# Mutating a minibinder against a gamma-glutamylcyclotransferase family protein

The target is a gamma-glutamylcyclotransferase family protein from Pseudoalteromonas xiamenensis, possibly just one domain of it: MPAHLFVYGTLLKKLNLPCYRYIQKVADFVGEAKTHGVLWDLGNYPGLQVDATAGAVMGELFKLKEPLDWHELDAYEDFHPNDLAGSLYLRIETQVLLANDKPQRAWVYHYQGPMHFAKVIEHGDYALHRQTLRLPRR

The starting minibinder, 82 residues long: MSKFVKKTMEKLKKMTAREAYEYLIERGIFPPQPPEEKQEHYKEYKKDNPNATFEDFEKDRQELRREGKKLLEKLVKEEKKQ

Folding the sequences together gives this model.
């Protein structure tokens, strides 16, 4: 079971949105990290489809505190362990790379909702992308 | 399938894929909503379901995500065949 969580969207420490408090309750910041996948612009939120053959996706790595309490994070991401098909994001394991290229296994919220009319964030950096969208600080 | 989900699905079936997608986005089915927006949707839901709990509402949302995603995939596929 991974002891780390990788975030790439609205939960990023660098964005400092109100929802970041959900991370602070359960994890400590480790540093910048990246994984591989397709990063979608879903409007107010991004969605990552993890894919080792795709480009880099920028994010942040956190170390989970004990005891683990996923309740608020899973609720925020609409992950329902007893109804995977009714979930928007699935909490799955993936490999990430730290700034020094060290591999680390981590939990990530993988998007499984519709993306047919969404756009790819080609450079893989939601924080940078968000600056161009002028989204409200919520 | 609840009465609410059945009624919503009947509306969606009369739409194009893009219209159905936008309808579901507006209702907070895709993507996730902040807690305060979710409460606004719950208030609307209770107008037709006055005794419903928040858990009932969440169950209907999960079902609508499941059924709505299947319908969207079908609509997109059919529109591309034309």

In the starting model, the binder's second helix rested against target Pro114 and Phe117. The loop after it lay across target Leu42, Tyr45, Leu88 and Tyr89. Basic residues from the third and fourth helices faced target Asp78 and Asp83, and the far end of the fourth helix reached target His116.

All structures and binding effects here come from computation, not from experiment. Each design was built on and compared with the baseline, meaning the best design up to that point.

## Lys38Pro

Lys38Pro was predicted to be harmful, and the starting sequence remained the baseline. Binder Lys38, in the third helix, had formed a salt bridge with target Asp78, whereas proline made no steady contact. Losing the charge pair probably mattered, and proline may also have strained the helix, since it lacks a backbone NH.

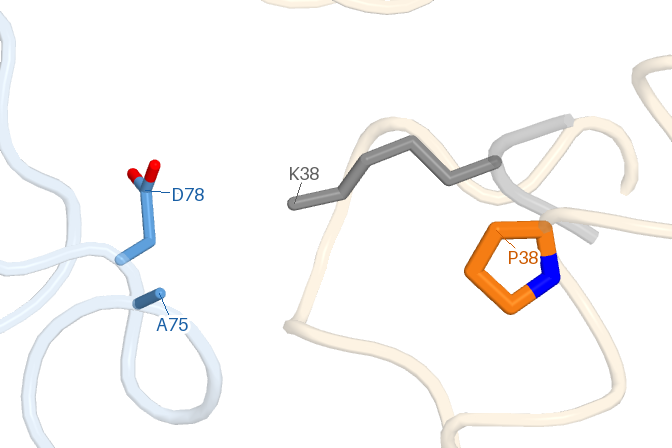
Lys38Pro near target Ala75 and Asp78, with the old side chain in gray, the new one in orange and target residues in blue. Each close-up shows one of several predicted models, with close polar atoms joined by dashes; the text follows the consensus of the predictions, so the two can differ.

## Arg18Tyr, Gln33Ser and Gln62Arg

With Arg18Tyr, Gln33Ser and Gln62Arg together, the modelled interface improved, and this became the baseline. In the binder's second helix, Tyr18 lay against target Phe117 as arginine had. Loop position 33 stayed peripheral, grazing target Tyr76 and Asp78 instead of Tyr45. In the fourth helix, Arg62 kept glutamine's contacts with target His80 and Gly86 and added a salt bridge to Asp83. That was a plausible source of the gain, but this design alone could not separate the mutations.

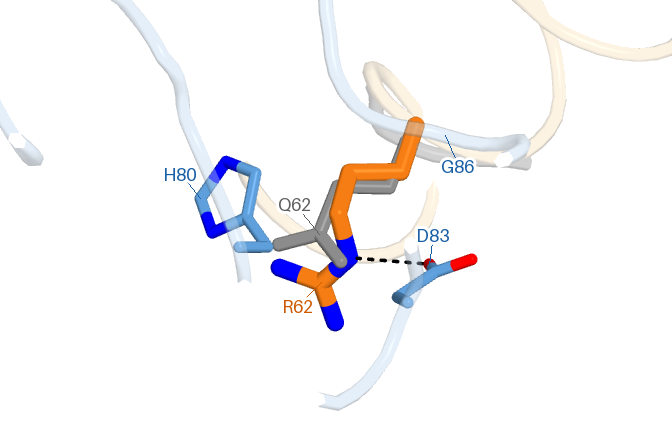
Gln62Arg with target His80, Asp83 and Gly86.

## Arg62Gln

Computed binding went down with the reversion Arg62Gln, so arginine stayed. Glutamine still touched target His80 but lost Gly86 and the salt bridge to Asp83. This isolated a contribution from binder Arg62, probably because its long, positive side chain could reach the aspartate while lying along the neighboring residues.

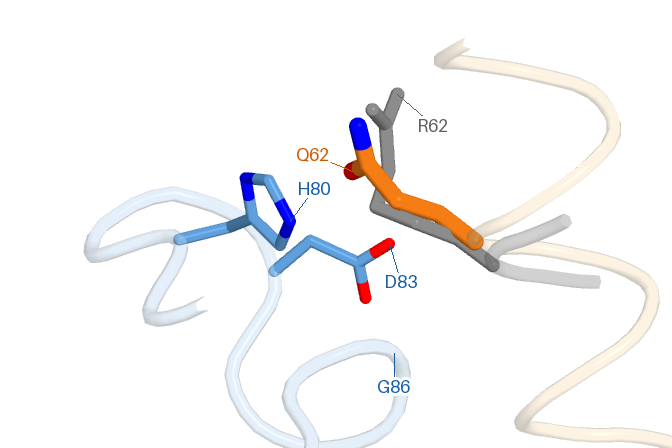
Arg62Gln beside target His80, Asp83 and Gly86.

## Glu73Lys

The predicted effect of Glu73Lys was negative, and it was dropped. At this position in the binder's fourth helix, both side chains only brushed target His116. The contacts did not explain the decline, although an acid may be a better neighbor for histidine than a base is.

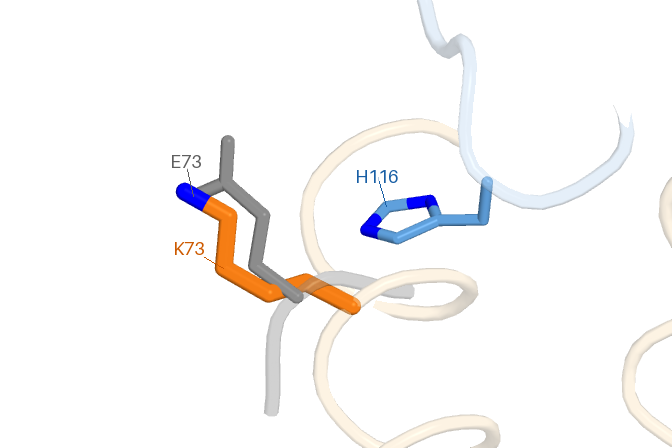
Glu73Lys and target His116.

## Ala17Leu

Ala17Leu made the modelled interface deteriorate and was not kept. Alanine, in the binder's second helix, had sat against target Phe117, while leucine merely grazed His116. Binder Pro31, Pro34 and Pro35 also lost their contacts with target Tyr45, Tyr76 and Tyr22, respectively. The larger side chain may have shifted how the whole binder sat.

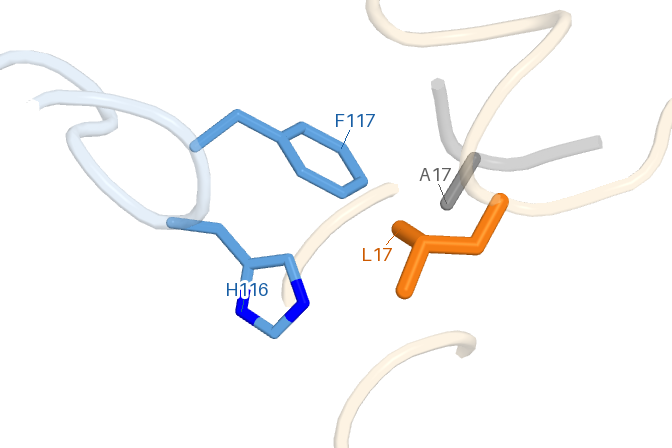
Ala17Leu near target His116 and Phe117.

## Lys38Met

Computed binding fell sharply with Lys38Met, leaving the baseline unchanged. Here binder Lys38 had both a salt bridge to target Asp78 and a hydrogen bond to the Ala75 backbone. Methionine held no steady contact, and nearby binder prolines came away from target Tyr22, Tyr76 and Tyr89. Because methionine suits helices and is nearly as long as lysine, the missing charged amine looked like the problem shared with the proline variant.

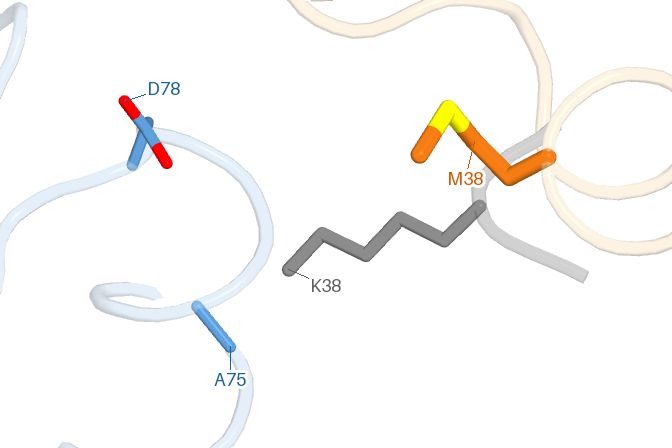
Lys38Met with target Ala75 and Asp78.

## Pro32Met, Pro34Trp and Arg66Phe

The combination of Pro32Met, Pro34Trp and Arg66Phe was predicted to be very harmful and was discarded. In the baseline, binder Pro32 had nestled against target Tyr45, Leu88 and Tyr89, and Pro34 against Tyr76. Binder Arg66, in the fourth helix, had paired with target Asp83 and touched Ala85 and Gly86. The mutant could not be placed reliably on the target, so its contacts were unknown. A looser loop, added bulk or the lost charge could each have contributed.

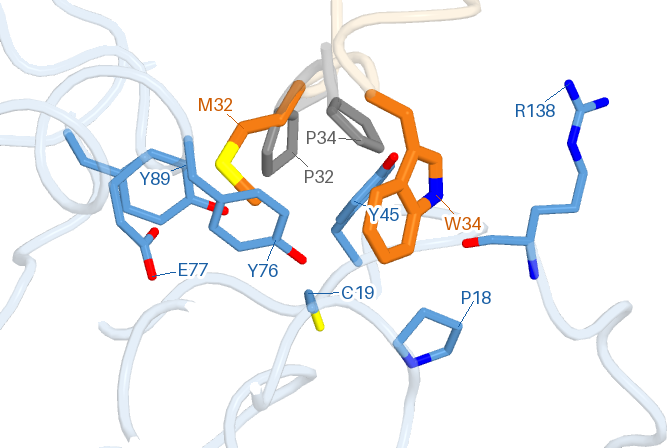
Pro32Met and Pro34Trp among target residues including Tyr45, Tyr76, Glu77 and Tyr89.

## Tyr21Met, Arg61Tyr and Arg62His

Tyr21Met, Arg61Tyr and Arg62His together had a strongly negative predicted effect, and none was carried forward. Binder Tyr21 had covered target Pro114 and Phe117, while binder Arg61 and Arg62 had formed salt bridges with target Asp78 and Asp83, respectively. No trustworthy binding arrangement emerged for the mutant. Removing positive charge opposite the aspartates was a plausible cause, but it could not be separated from the loss of the Tyr21 ring.

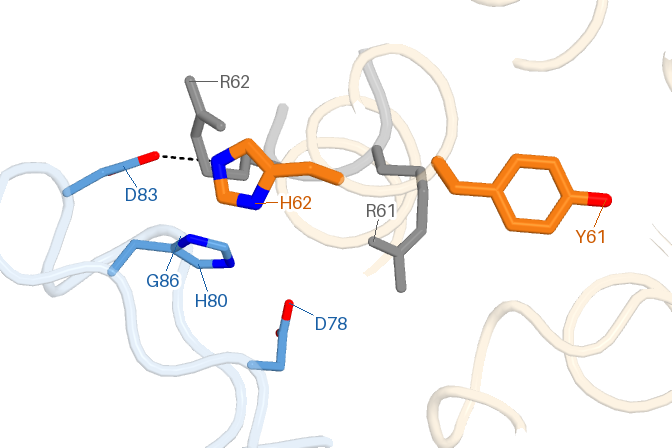
Arg61Tyr and Arg62His with target Asp78, His80, Asp83 and Gly86.

## Ile25Lys

Computed binding went up with Ile25Lys, which joined the baseline. Neither residue, in the binder's second helix, made steady contact with the target. Nearby, binder Pro32 picked up target Leu42 and Pro34 picked up Asn44, while binder Tyr21, Phe30 and Pro31 lost contacts with target Pro114, Leu88 and Tyr45, respectively. This reshuffling offered no clear explanation for the gain.

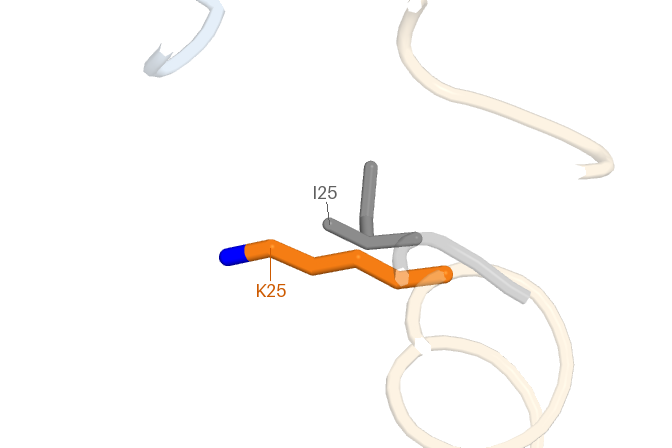
Ile25Lys, with no target residue close enough to be drawn.

## Pro31Val

Pro31Val was predicted to be helpful and was adopted into the baseline. The binder's loop proline had only skimmed target Leu42 and Tyr111, whereas valine packed against Tyr45. Binder Lys25 now hydrogen-bonded to the backbone of target Leu42, and the backbone of binder Phe30 to target Tyr111. Binder Tyr21 regained target Pro114, although the recent contacts from Pro32 and Pro34 disappeared. A compact hydrophobic residue without proline's backbone constraint may have let the loop settle better.

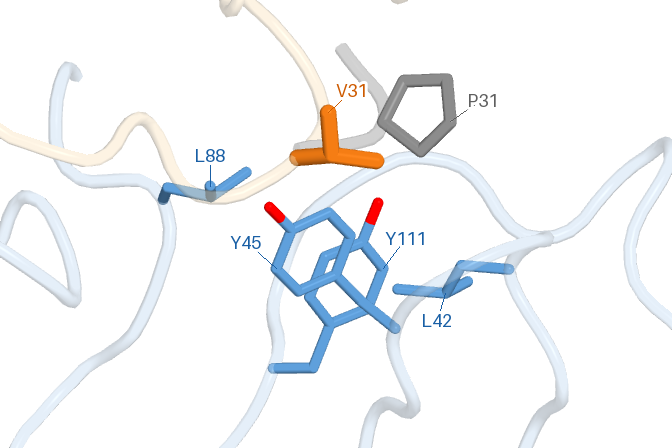
Pro31Val amid target Leu42, Tyr45, Leu88 and Tyr111.

## Glu36Lys

Glu36Lys was predicted to be harmless but brought no gain, so the baseline kept glutamate. Binder Glu36, in the third helix, had formed a salt bridge with target Arg21, and lysine found no lasting partner. That pair apparently contributed little, as is common for salt bridges exposed to water.

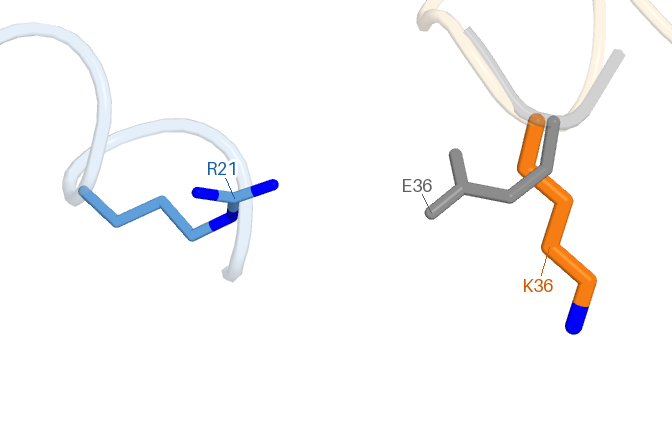
Glu36Lys and target Arg21.

## Val31Trp

The modelled interface deteriorated with Val31Trp, so valine was retained. Tryptophan still touched target Tyr45 and also reached Asn44, but the hydrogen bonds from binder Lys25 to target Leu42 and from binder Phe30 to target Tyr111 were lost. The large ring probably displaced the loop, at a cost that its extra contact did not repay.

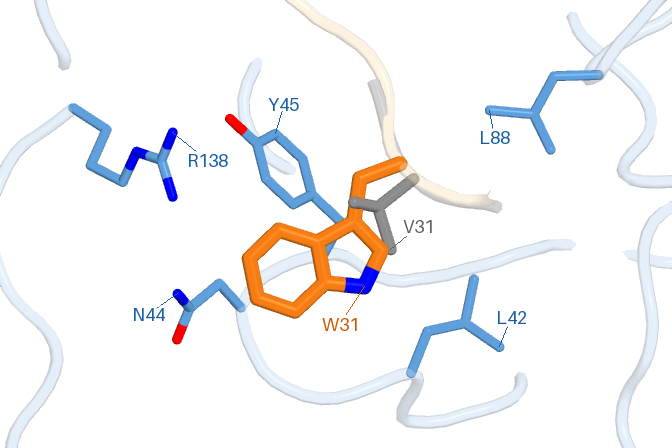
Val31Trp with target Leu42, Asn44, Tyr45, Leu88 and Arg138.

## Phe30Leu

Phe30Leu lowered computed binding and was set aside. Leucine preserved this loop position's backbone hydrogen bond to target Tyr111 and its packing against Pro114. However, binder Val31 left target Tyr45, and binder Glu73 lost the hydrogen bond and packing it had by then established with target His116. The phenyl ring may have helped position the surrounding parts of the binder.

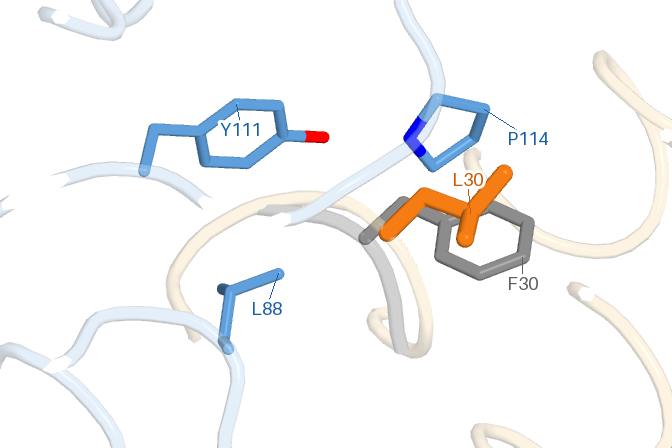
Phe30Leu beside target Leu88, Tyr111 and Pro114.

## Arg65Phe

Arg65Phe left computed binding about the same, and the baseline stood. In the binder's fourth helix, arginine had formed a salt bridge with target Asp78, hydrogen-bonded to the Gly86 backbone and touched Leu88. Phenylalanine instead spread over target Ala85 through Leu88 and Gly113. Elsewhere, binder Ser33 and Pro34 engaged target Tyr76, while the hydrogen bond from binder Phe30 to target Tyr111 was lost. The new packing seemed to offset the missing polar interactions.

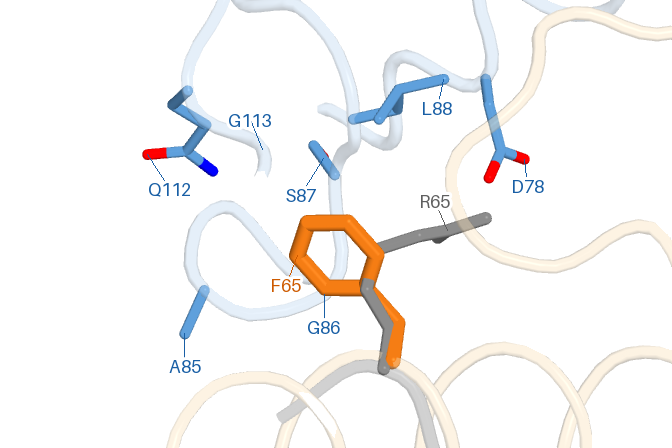
Arg65Phe with target residues including Asp78, Gly86, Leu88 and Gly113.

## Phe30His

For Phe30His the predicted effect was negative, and phenylalanine stayed. Histidine maintained the contacts with target Tyr111 and Pro114. As with leucine, though, binder Val31 lost target Tyr45 and binder Glu73 lost its hydrogen bond to target His116. The salt bridge from binder Arg61 to target Asp78 also went. Taken together, the variants suggested that this position needed a side chain both large and nonpolar, beyond simply being flat or hydrophobic.

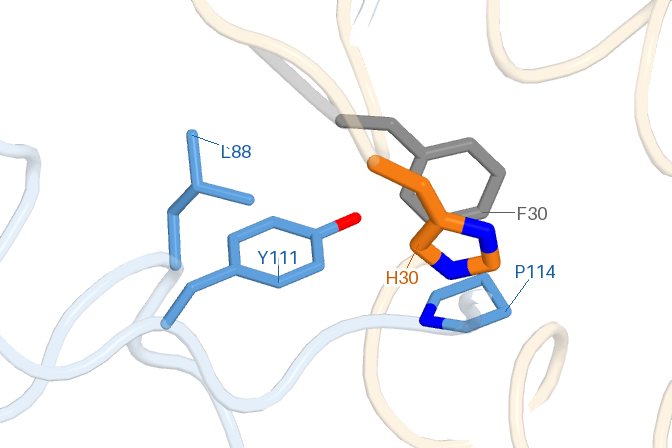
Phe30His near target Leu88, Tyr111 and Pro114.

## Tyr18Phe, Phe30Met and Arg62Phe

Combining Tyr18Phe, Phe30Met and Arg62Phe sent computed binding down, and the baseline was retained. Binder Phe18 still met target Phe117. Binder Met30 kept target Pro114 but lost the backbone hydrogen bond to Tyr111, and binder Phe62 held only target His80, giving up Asp83 and Gly86. Binder Lys38 regained its salt bridge to target Asp78. The decline fitted the earlier single mutations at positions 30 and 62, but could not be assigned to any one change.

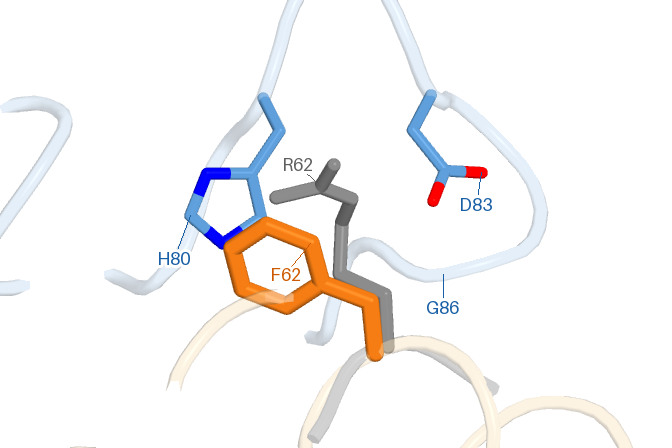
Arg62Phe with target His80, Asp83 and Gly86.

## Tyr21Arg, Pro32Leu and Glu73Tyr

With Tyr21Arg, Pro32Leu and Glu73Tyr, the modelled interface deteriorated badly, and the set was rejected. Binder Arg21 kept target Phe117 and hydrogen-bonded to the His116 backbone, but lost Pro114. Binder Leu32 traded target Tyr76 for Glu77 and Leu88 and added a backbone hydrogen bond to Tyr45. Binder Tyr73 hardly reached target His116, to which glutamate had been hydrogen-bonded. The interactions that had arrived with Pro31Val at target Leu42, Tyr45 and Tyr111 also vanished. The loop had probably shifted, though no single mutation could be blamed.

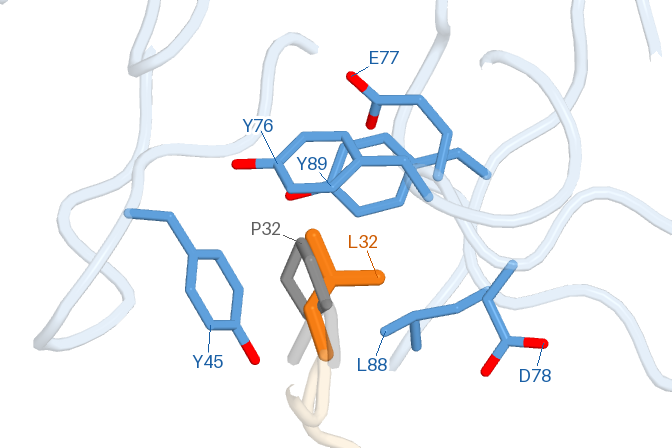
Pro32Leu among target Tyr45, Tyr76, Glu77, Asp78, Leu88 and Tyr89.

## What the predictions favor for this target

The best design carried Arg18Tyr, Ile25Lys, Pro31Val, Gln33Ser and Gln62Arg. Its interface was modelled with confidence, and its predicted binding was far better than the starting design's.

Its sequence: MSKFVKKTMEKLKKMTAYEAYEYLKERGIFVPSPPEEKQEHYKEYKKDNPNATFEDFEKDRRELRREGKKLLEKLVKEEKKQ

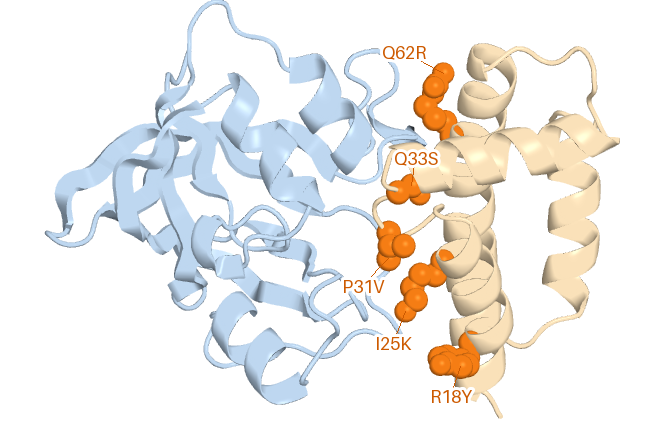
The final complex, with the target in pale blue, the binder in pale orange and side chains that differ from the start as orange spheres.

Around target Ala75, Asp78 and Asp83, the predictions favored long, basic side chains. The clearest cases were binder Lys38, which ended up hydrogen-bonded to the Ala75 backbone, and binder Arg62, paired with Asp83. Binder Arg61 and Arg66 also formed salt bridges there but were never changed alone. Not every charge was needed, since binder position 65 tolerated phenylalanine and position 36 tolerated lysine.

Across target Leu42, Tyr45, Tyr111 and Pro114, the models preferred a closely fitted binder loop, with phenylalanine at 30 and a compact valine at 31, supported by Lys25 from the preceding helix. At target His116 and Phe117, they favored a small residue at binder position 17 and glutamate over lysine at 73. Binder Tyr18, Tyr21, Pro32 and Pro34 are reasonable to keep, though they were only changed in groups.

The predictions argue against removing the positive charge at binder positions 38 or 62, adding bulk at 17 or 31, reversing the charge at 73, or replacing Phe30 with something smaller or more polar.